Mutational analysis of a minibinder against the African swine fever virus RPB5 homolog

The target is the DNA-directed RNA polymerase RPB5 homolog of African swine fever virus.

Target sequence: MAMQKLFTYIYEFIEYRKMVLLEEKVPYDKFVQMVLNTGFFRINAETLNHGIVSVFIFGANGKYVHHGGDMRTLLTNTLNEKKHYEELILIVDKPVLSKKNILDIIVEQRAANPTIVINIYPYHLFCINIPKVSAIPKHKLITQEEAQEFLGREYLQPQDLMQISASDPPVVWLGGRPGDFVQIERPSETAMHAVVIRFITKSKI

Starting minibinder sequence: GLTIEEVEKKYDKLFEKYLEDPDEMSDKELYELLSYVQILAEYYKAKGENEKYTFLIYLYAELEKFIFEKENN

All structures and binding effects are computed predictions, and none is measured.

Candidate 1. Y11R/S26T/N50P is annotated as strongly affinity-reducing in the prediction. In the starting binder, Tyr11 and Ser26 make no stable target contact, and Asn50 only grazes target Asp168. The variant cannot be placed reliably on the target. Proline may disturb helix 3, but its effect is not isolated. The starting sequence remains the working design.

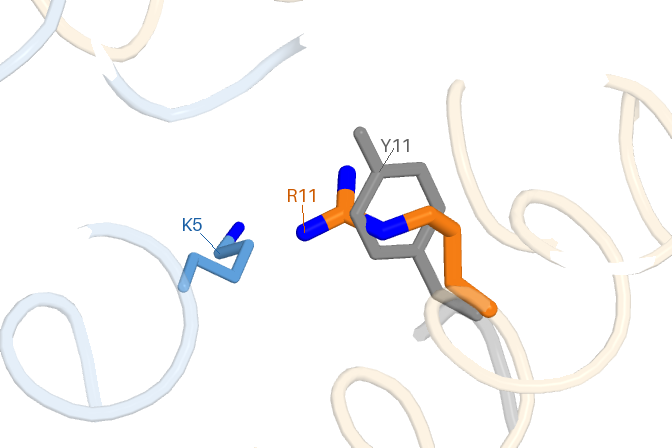
Y11R near target Lys5, with the previous binder superposed on the new pose, the old side chain in gray, the new in orange and target residues in blue. Here and below, any dashes link polar atoms that lie close in one sampled model; the description keeps to bonds found in a majority of the models.

Candidate 2. Against the working design, N50R/E51A roughly ties on predicted affinity and is not retained. Binder Arg50, like asparagine, only brushes target Asp168. Ala51 keeps the packing of Glu51 against target Ser167 but loses its hydrogen bond and packing with Ser165. These appear dispensable, although a new salt bridge from binder Glu8 to target Lys94 may compensate.

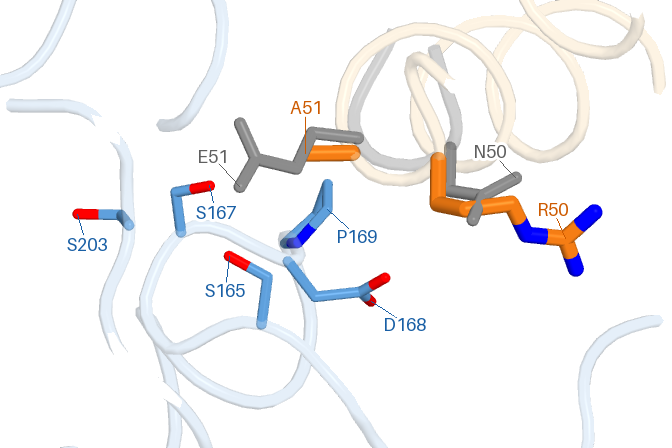
N50R/E51A with target Ser165, Ser167, Asp168 and Pro169.

Candidate 3. In E20L/E51Q/L59R, predicted recognition of the target is far poorer than in the working design. Beforehand, binder Glu20 rests against target Met1, Glu51 against Ser165 and Ser167, and Leu59 against Ile128. Afterward, no dependable binding mode emerges. A charged arginine facing the nonpolar Ile128 is one plausible cause.

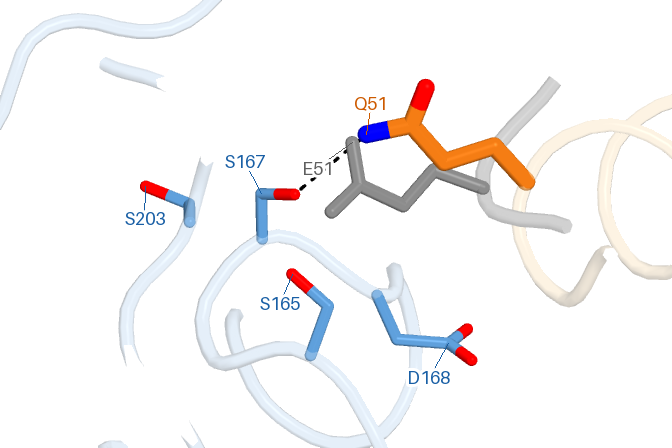
E51Q with target Ser165, Ser167, Asp168 and Ser203.

Candidate 4. D21V is predicted to bind more strongly than the working design and replaces it. Neither aspartate nor valine at this binder loop position contacts the target consistently, so the contacts do not explain the gain.

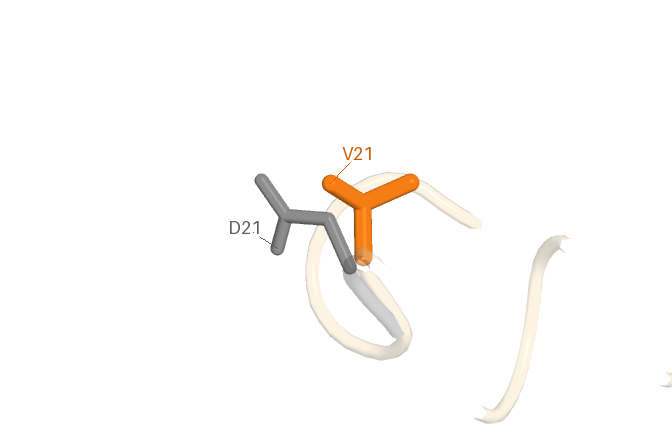
D21V, with no target residue close enough to draw.

Candidate 5. The computed annotation for S26T is slightly affinity-reducing, and Ser26 is kept. This binder loop residue makes no lasting target contact in either form. Binder Phe15 and Leu19 gain packing against target His124 and Lys5, respectively, which leaves the small loss unexplained.

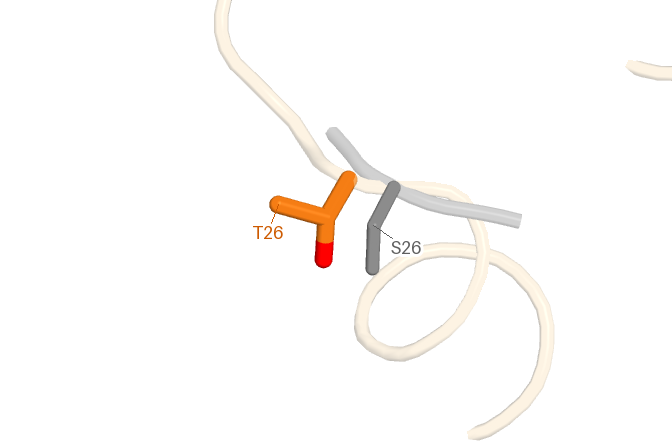
S26T, with no target residue within drawing range.

Candidate 6. D12W/L19M loses to the working design on predicted affinity. In binder helix 1, Trp12 trades the salt bridge between Asp12 and target Lys94 for packing against Lys94 and His124. Met19 keeps leucine's contacts with target Ala2 and Cys127, adding His124 and a backbone hydrogen bond to Lys5. In helix 3, however, Glu51 loses its packing with target Ser167, and Thr54 disengages from Asp168. Gains along one helix may come at the other's expense.

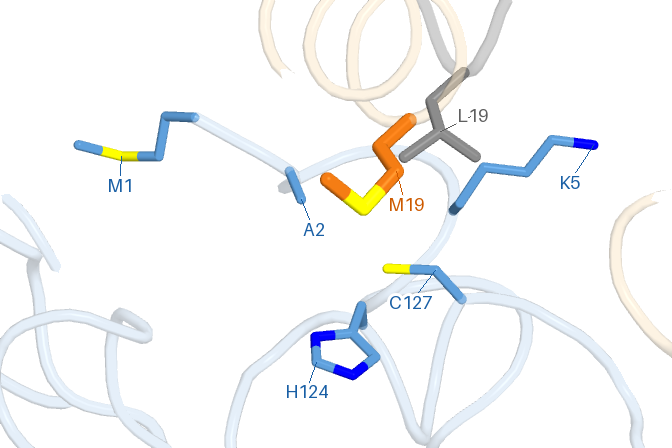
L19M with target Met1, Ala2, Lys5, His124 and Cys127.

Candidate 7. With Y58M, modelled recognition falls far below that of the working design. Tyr58, in binder helix 3, nestles among target Ile130, Val133, Ile136 and Pro170, whereas the methionine variant has no well-defined placement. This single mutation suggests that the nonpolar patch needs a broad, rigid ring for which a flexible chain cannot substitute.

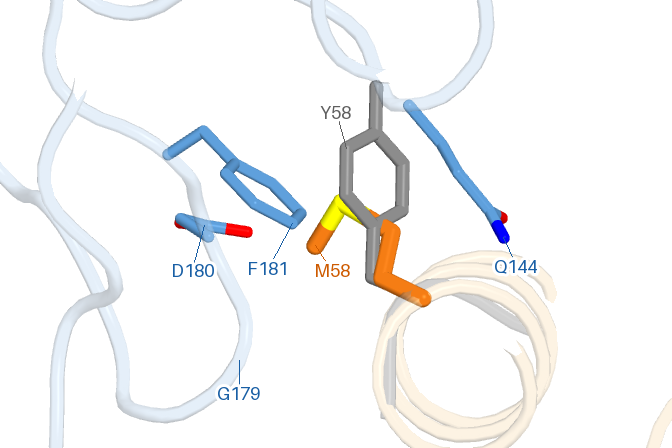
Y58M, with the previous binder superposed on the new pose, near target Gln144, Gly179, Asp180 and Phe181.

Candidate 8. E20Y/E62F is expected to bind much less strongly than the working design. Binder Glu20 lightly touches target Met1 and Ala2, as Glu62 does Ile128 and Val133. With aromatic rings at both sites, no credible complex is obtained. Added bulk or lost negative charge at either position could be responsible.

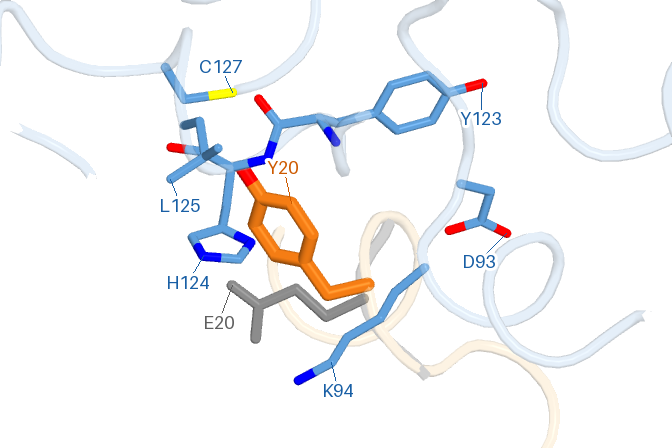
E20Y, with the previous binder superposed on the new pose, near target Lys94, Tyr123, His124 and Cys127.

Candidate 9. The prediction marks E20I/E49W/Y58V as strongly affinity-reducing. The mutations replace the lightly engaged binder Glu20, the loop carboxylate that pairs with target Lys204, and the ring that covers the patch around target Ile130. The resulting binding mode is uncertain. Given candidate 7, losing Tyr58 may be sufficient explanation.

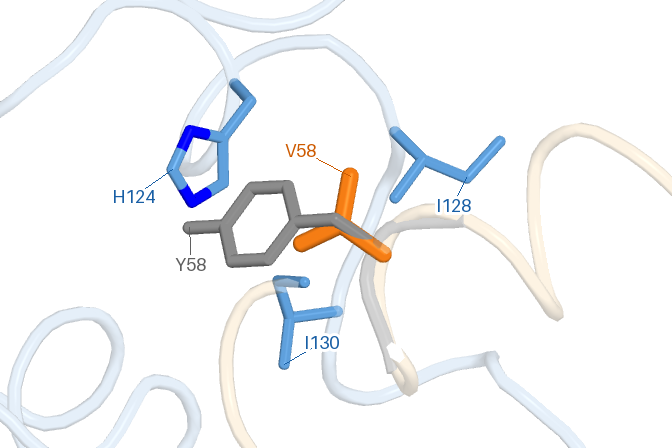
Y58V, with the previous binder superposed on the new pose, near target His124, Ile128 and Ile130.

Candidate 10. Q38E is about level with the working design on computed affinity and is not adopted. Position 38, in binder helix 2, has no persistent target contact before or after. Elsewhere, binder Leu19 gains packing against target Lys5, while Asp12 loses its salt bridge to target Lys94.

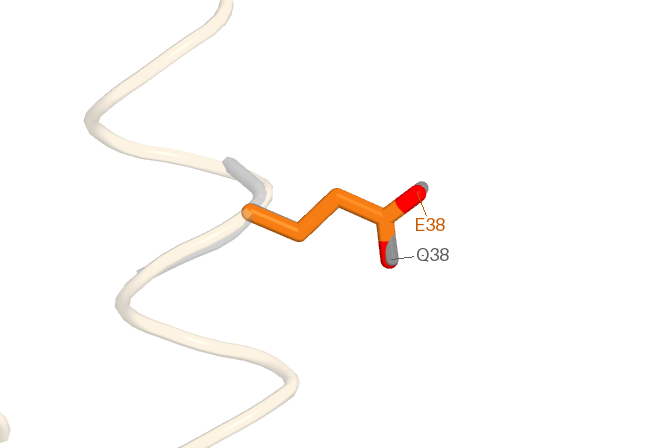
Q38E, with no target residue near enough to show.

Candidate 11. In K52D/Y60H, predicted recognition improves, and both mutations enter the working design. In binder helix 3, Lys52 has no stable target partner, whereas Asp52 forms a salt bridge with target Lys94, which binder Asp12 gives up. Position 60 stays out of steady contact. Charge reversal near a target lysine is the likelier source of the gain, although neither mutation is tested alone.

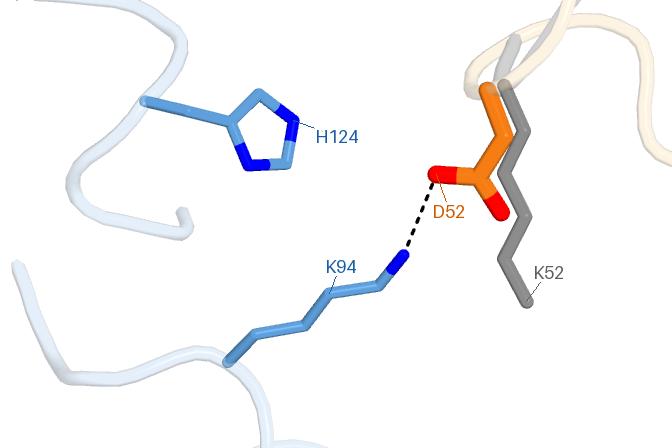
K52D with target Lys94 and His124.

Candidate 12. L19A/E62N is modelled as binding less strongly than the working design. Shortening binder Leu19 reduces its packing against target Ala2, Lys5 and Cys127 to glancing contact. Asn62 sits more firmly against target Ile128 than glutamate does, but binder Leu59 loses its packing there, and Thr54 releases target Asp168. The loss may reflect looser seating of both helices.

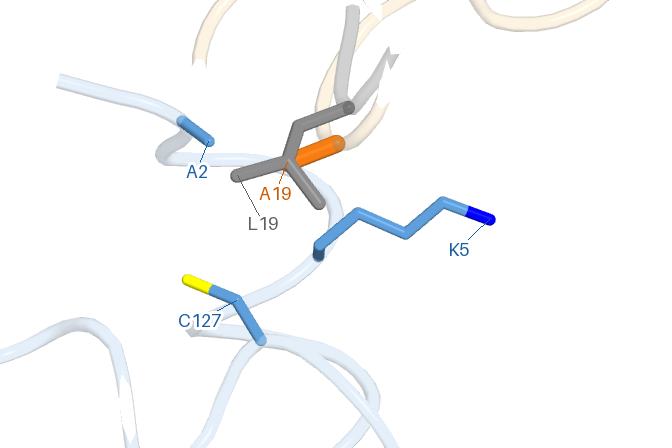
L19A with target Ala2, Lys5 and Cys127.

Candidate 13. For D52L/Y58F, the predicted annotation is strongly affinity-reducing. The binder loses the carboxylate paired with target Lys94 and the hydroxyl of Tyr58, and its position on the target becomes unreliable. Either change may be responsible, so phenylalanine cannot be assumed to stand in for tyrosine.

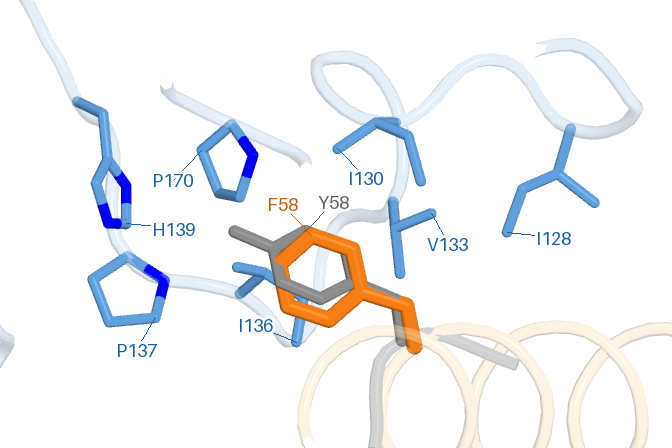
Y58F with target Ile130, Val133, Ile136, His139 and Pro170.

Candidate 14. Against the working design, F15L/Y58L loses heavily on predicted affinity. Binder Leu15 lacks the slight contact of Phe15 with target His124. Leu58 still meets target Ile130, Val133 and Ile136 but no longer Pro170. Binder Thr54 and Leu59 also part from target Asp168 and Ile128, while Glu20 gains hydrogen bonds to the backbone of target Ala2 and Met3. The smaller residue at 58 probably anchors helix 3 less well.

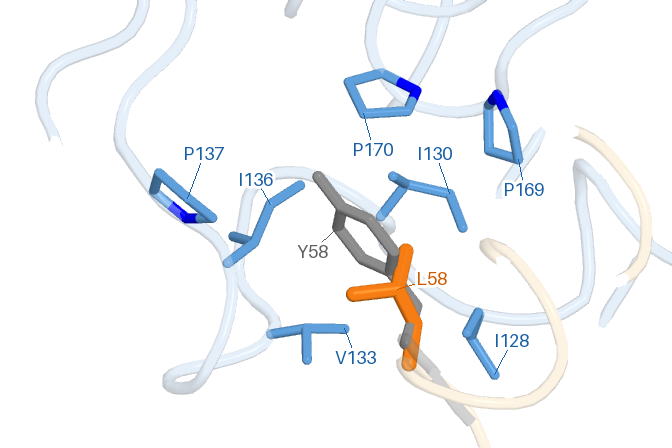
Y58L with target Ile128, Ile130, Val133, Ile136 and Pro170.

Candidate 15. With E5K/L19A/P22D, computed recognition improves, and this variant becomes the working design. Unlike Pro22, which has no stable target contact, Asp22 in the binder loop packs against target Lys5 and forms a salt bridge with it. Ala19 gives up target Cys127 but keeps Ala2 and Lys5, adding a backbone-to-backbone hydrogen bond with the latter. Binder Tyr18 also meets that lysine, and Phe15 settles against target His124 and Cys127. The binder's own residue 5 remains unengaged. Since L19A also occurs in the unfavorable candidate 12, its effect may depend on context, with alanine perhaps allowing a close approach that Asp22 stabilizes.

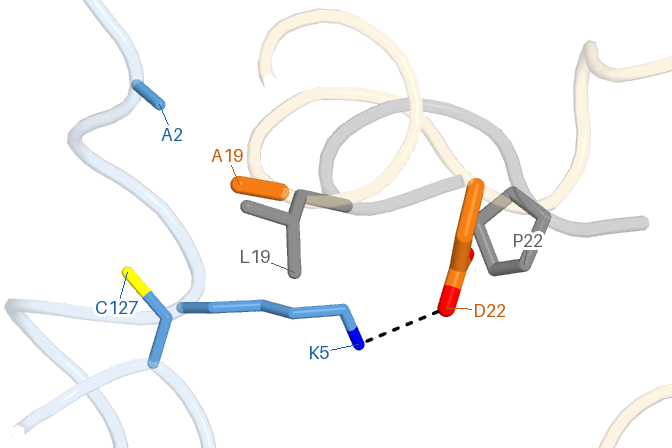
L19A/P22D with target Ala2, Lys5 and Cys127.

Candidate 16. K10R is predicted to bind about as strongly as the working design and is not retained. Neither side chain at this helix 1 position engages the target steadily. Binder Glu20 gains packing against target Ala2, while Glu16 loses its hydrogen bond to the target Met1 backbone and Glu49 its salt bridge to target Lys204. Neither link appears essential.

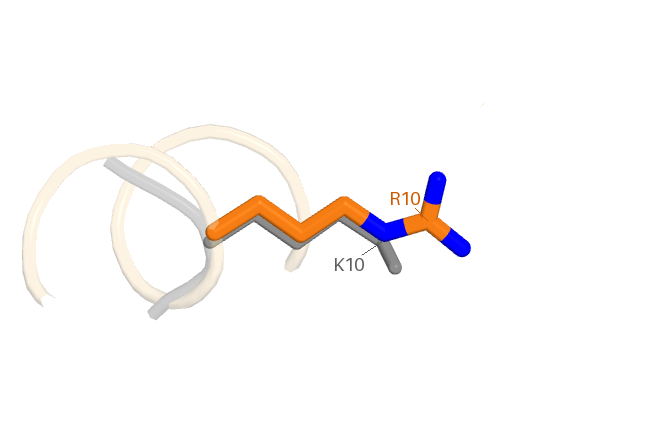
K10R, with no target residue close enough to draw.

Candidate 17. E16A/E62D/E64K is annotated as roughly affinity-neutral in the prediction and is not carried forward. Binder Ala16 lacks glutamate's hydrogen bond to target Met1 and only skims Ala2. Asp62 preserves packing against target Ile128, and position 64 remains without a steady partner. Binder Thr54 loses its hydrogen bond to target Asp168, while Glu20 gains contact with Ala2. The mutated sites seem fairly tolerant.

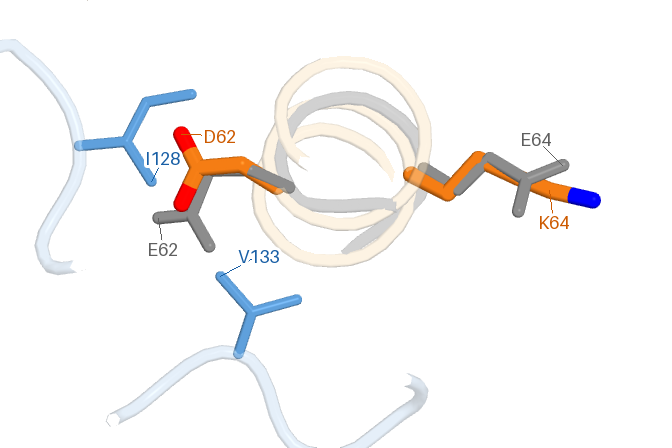
E62D/E64K with target Ile128 and Val133.

Candidate 18. E62D/K65Q essentially ties on modelled affinity, leaving the working design unchanged. Binder Asp62 again lies against target Ile128, and position 65 of helix 3 has no stable contact in either form. The salt bridge from binder Glu49 to target Lys204 and the hydrogen bond from Thr54 to target Asp168 both lapse, suggesting that they contribute little.

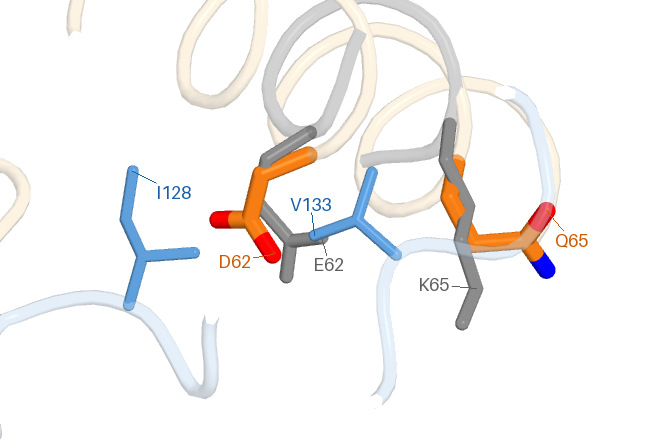
E62D/K65Q with target Ile128 and Val133.

Candidate 19. In T54F/F55L/Y58L, predicted recognition is far poorer than in the working design. Binder Phe54 loses threonine's hydrogen bond to target Asp168 but extends its packing to Pro170. Leu55 keeps target His124 and exchanges Ile128 for Leu125 and Pro169. Leu58 keeps target Ile130 and Ile136 and adds Pro169, but loses Val133 and Pro170. This rearranged packing apparently cannot replace the original fit of helix 3, consistent with the other Tyr58 variants.

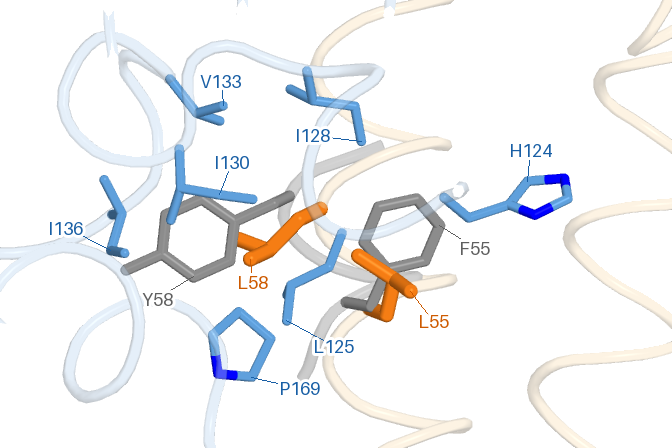
F55L/Y58L with target His124, Leu125, Ile128, Ile130, Ile136 and Pro169.

The best design overall is candidate 15, which carries E5K/L19A/D21V/P22D/K52D/Y60H relative to the start. It is predicted to bind far better than the starting design, and its interface is modelled with confidence.

Final sequence: GLTIKEVEKKYDKLFEKYAEVDDEMSDKELYELLSYVQILAEYYKAKGENEDYTFLIYLHAELEKFIFEKENN

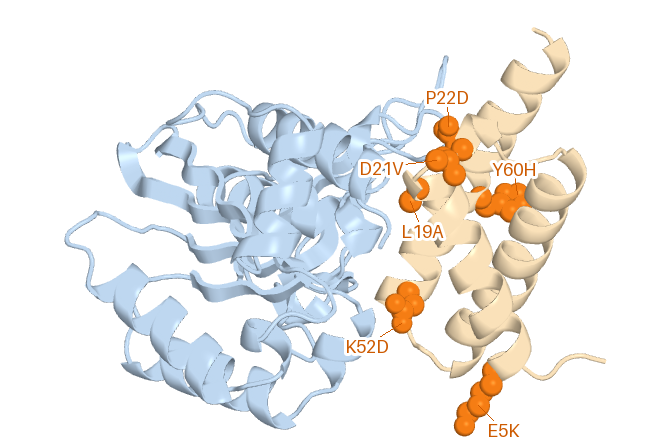
The whole final complex, with the target in pale blue, the binder in pale orange and side chains that differ from the start as orange spheres.

Against this target, the predictions favor a nonpolar center flanked by acidic residues. Binder Tyr58 covers target Ile130, Val133, Ile136 and Pro170. Around it, Phe55 and Leu59 lie against target Ile128, Phe15 against His124 and Cys127, and Thr54 against Asp168 and Pro169. Aspartates at binder positions 52 and 22 pair with target Lys94 and Lys5, the latter alongside a small Ala19, although each arrives with other mutations. Valine is favored at binder position 21 for reasons the contacts do not reveal, while the polar links of Glu16, Glu49 and Glu51 appear expendable.

The predictions argue most clearly against replacing binder Tyr58, since every candidate that does so fares far worse. On the weaker evidence of combined mutations, they also disfavor proline at binder position 50, arginine at 59, bulky hydrophobic replacements for Glu20, and extra helix 1 packing that loosens the contacts of helix 3.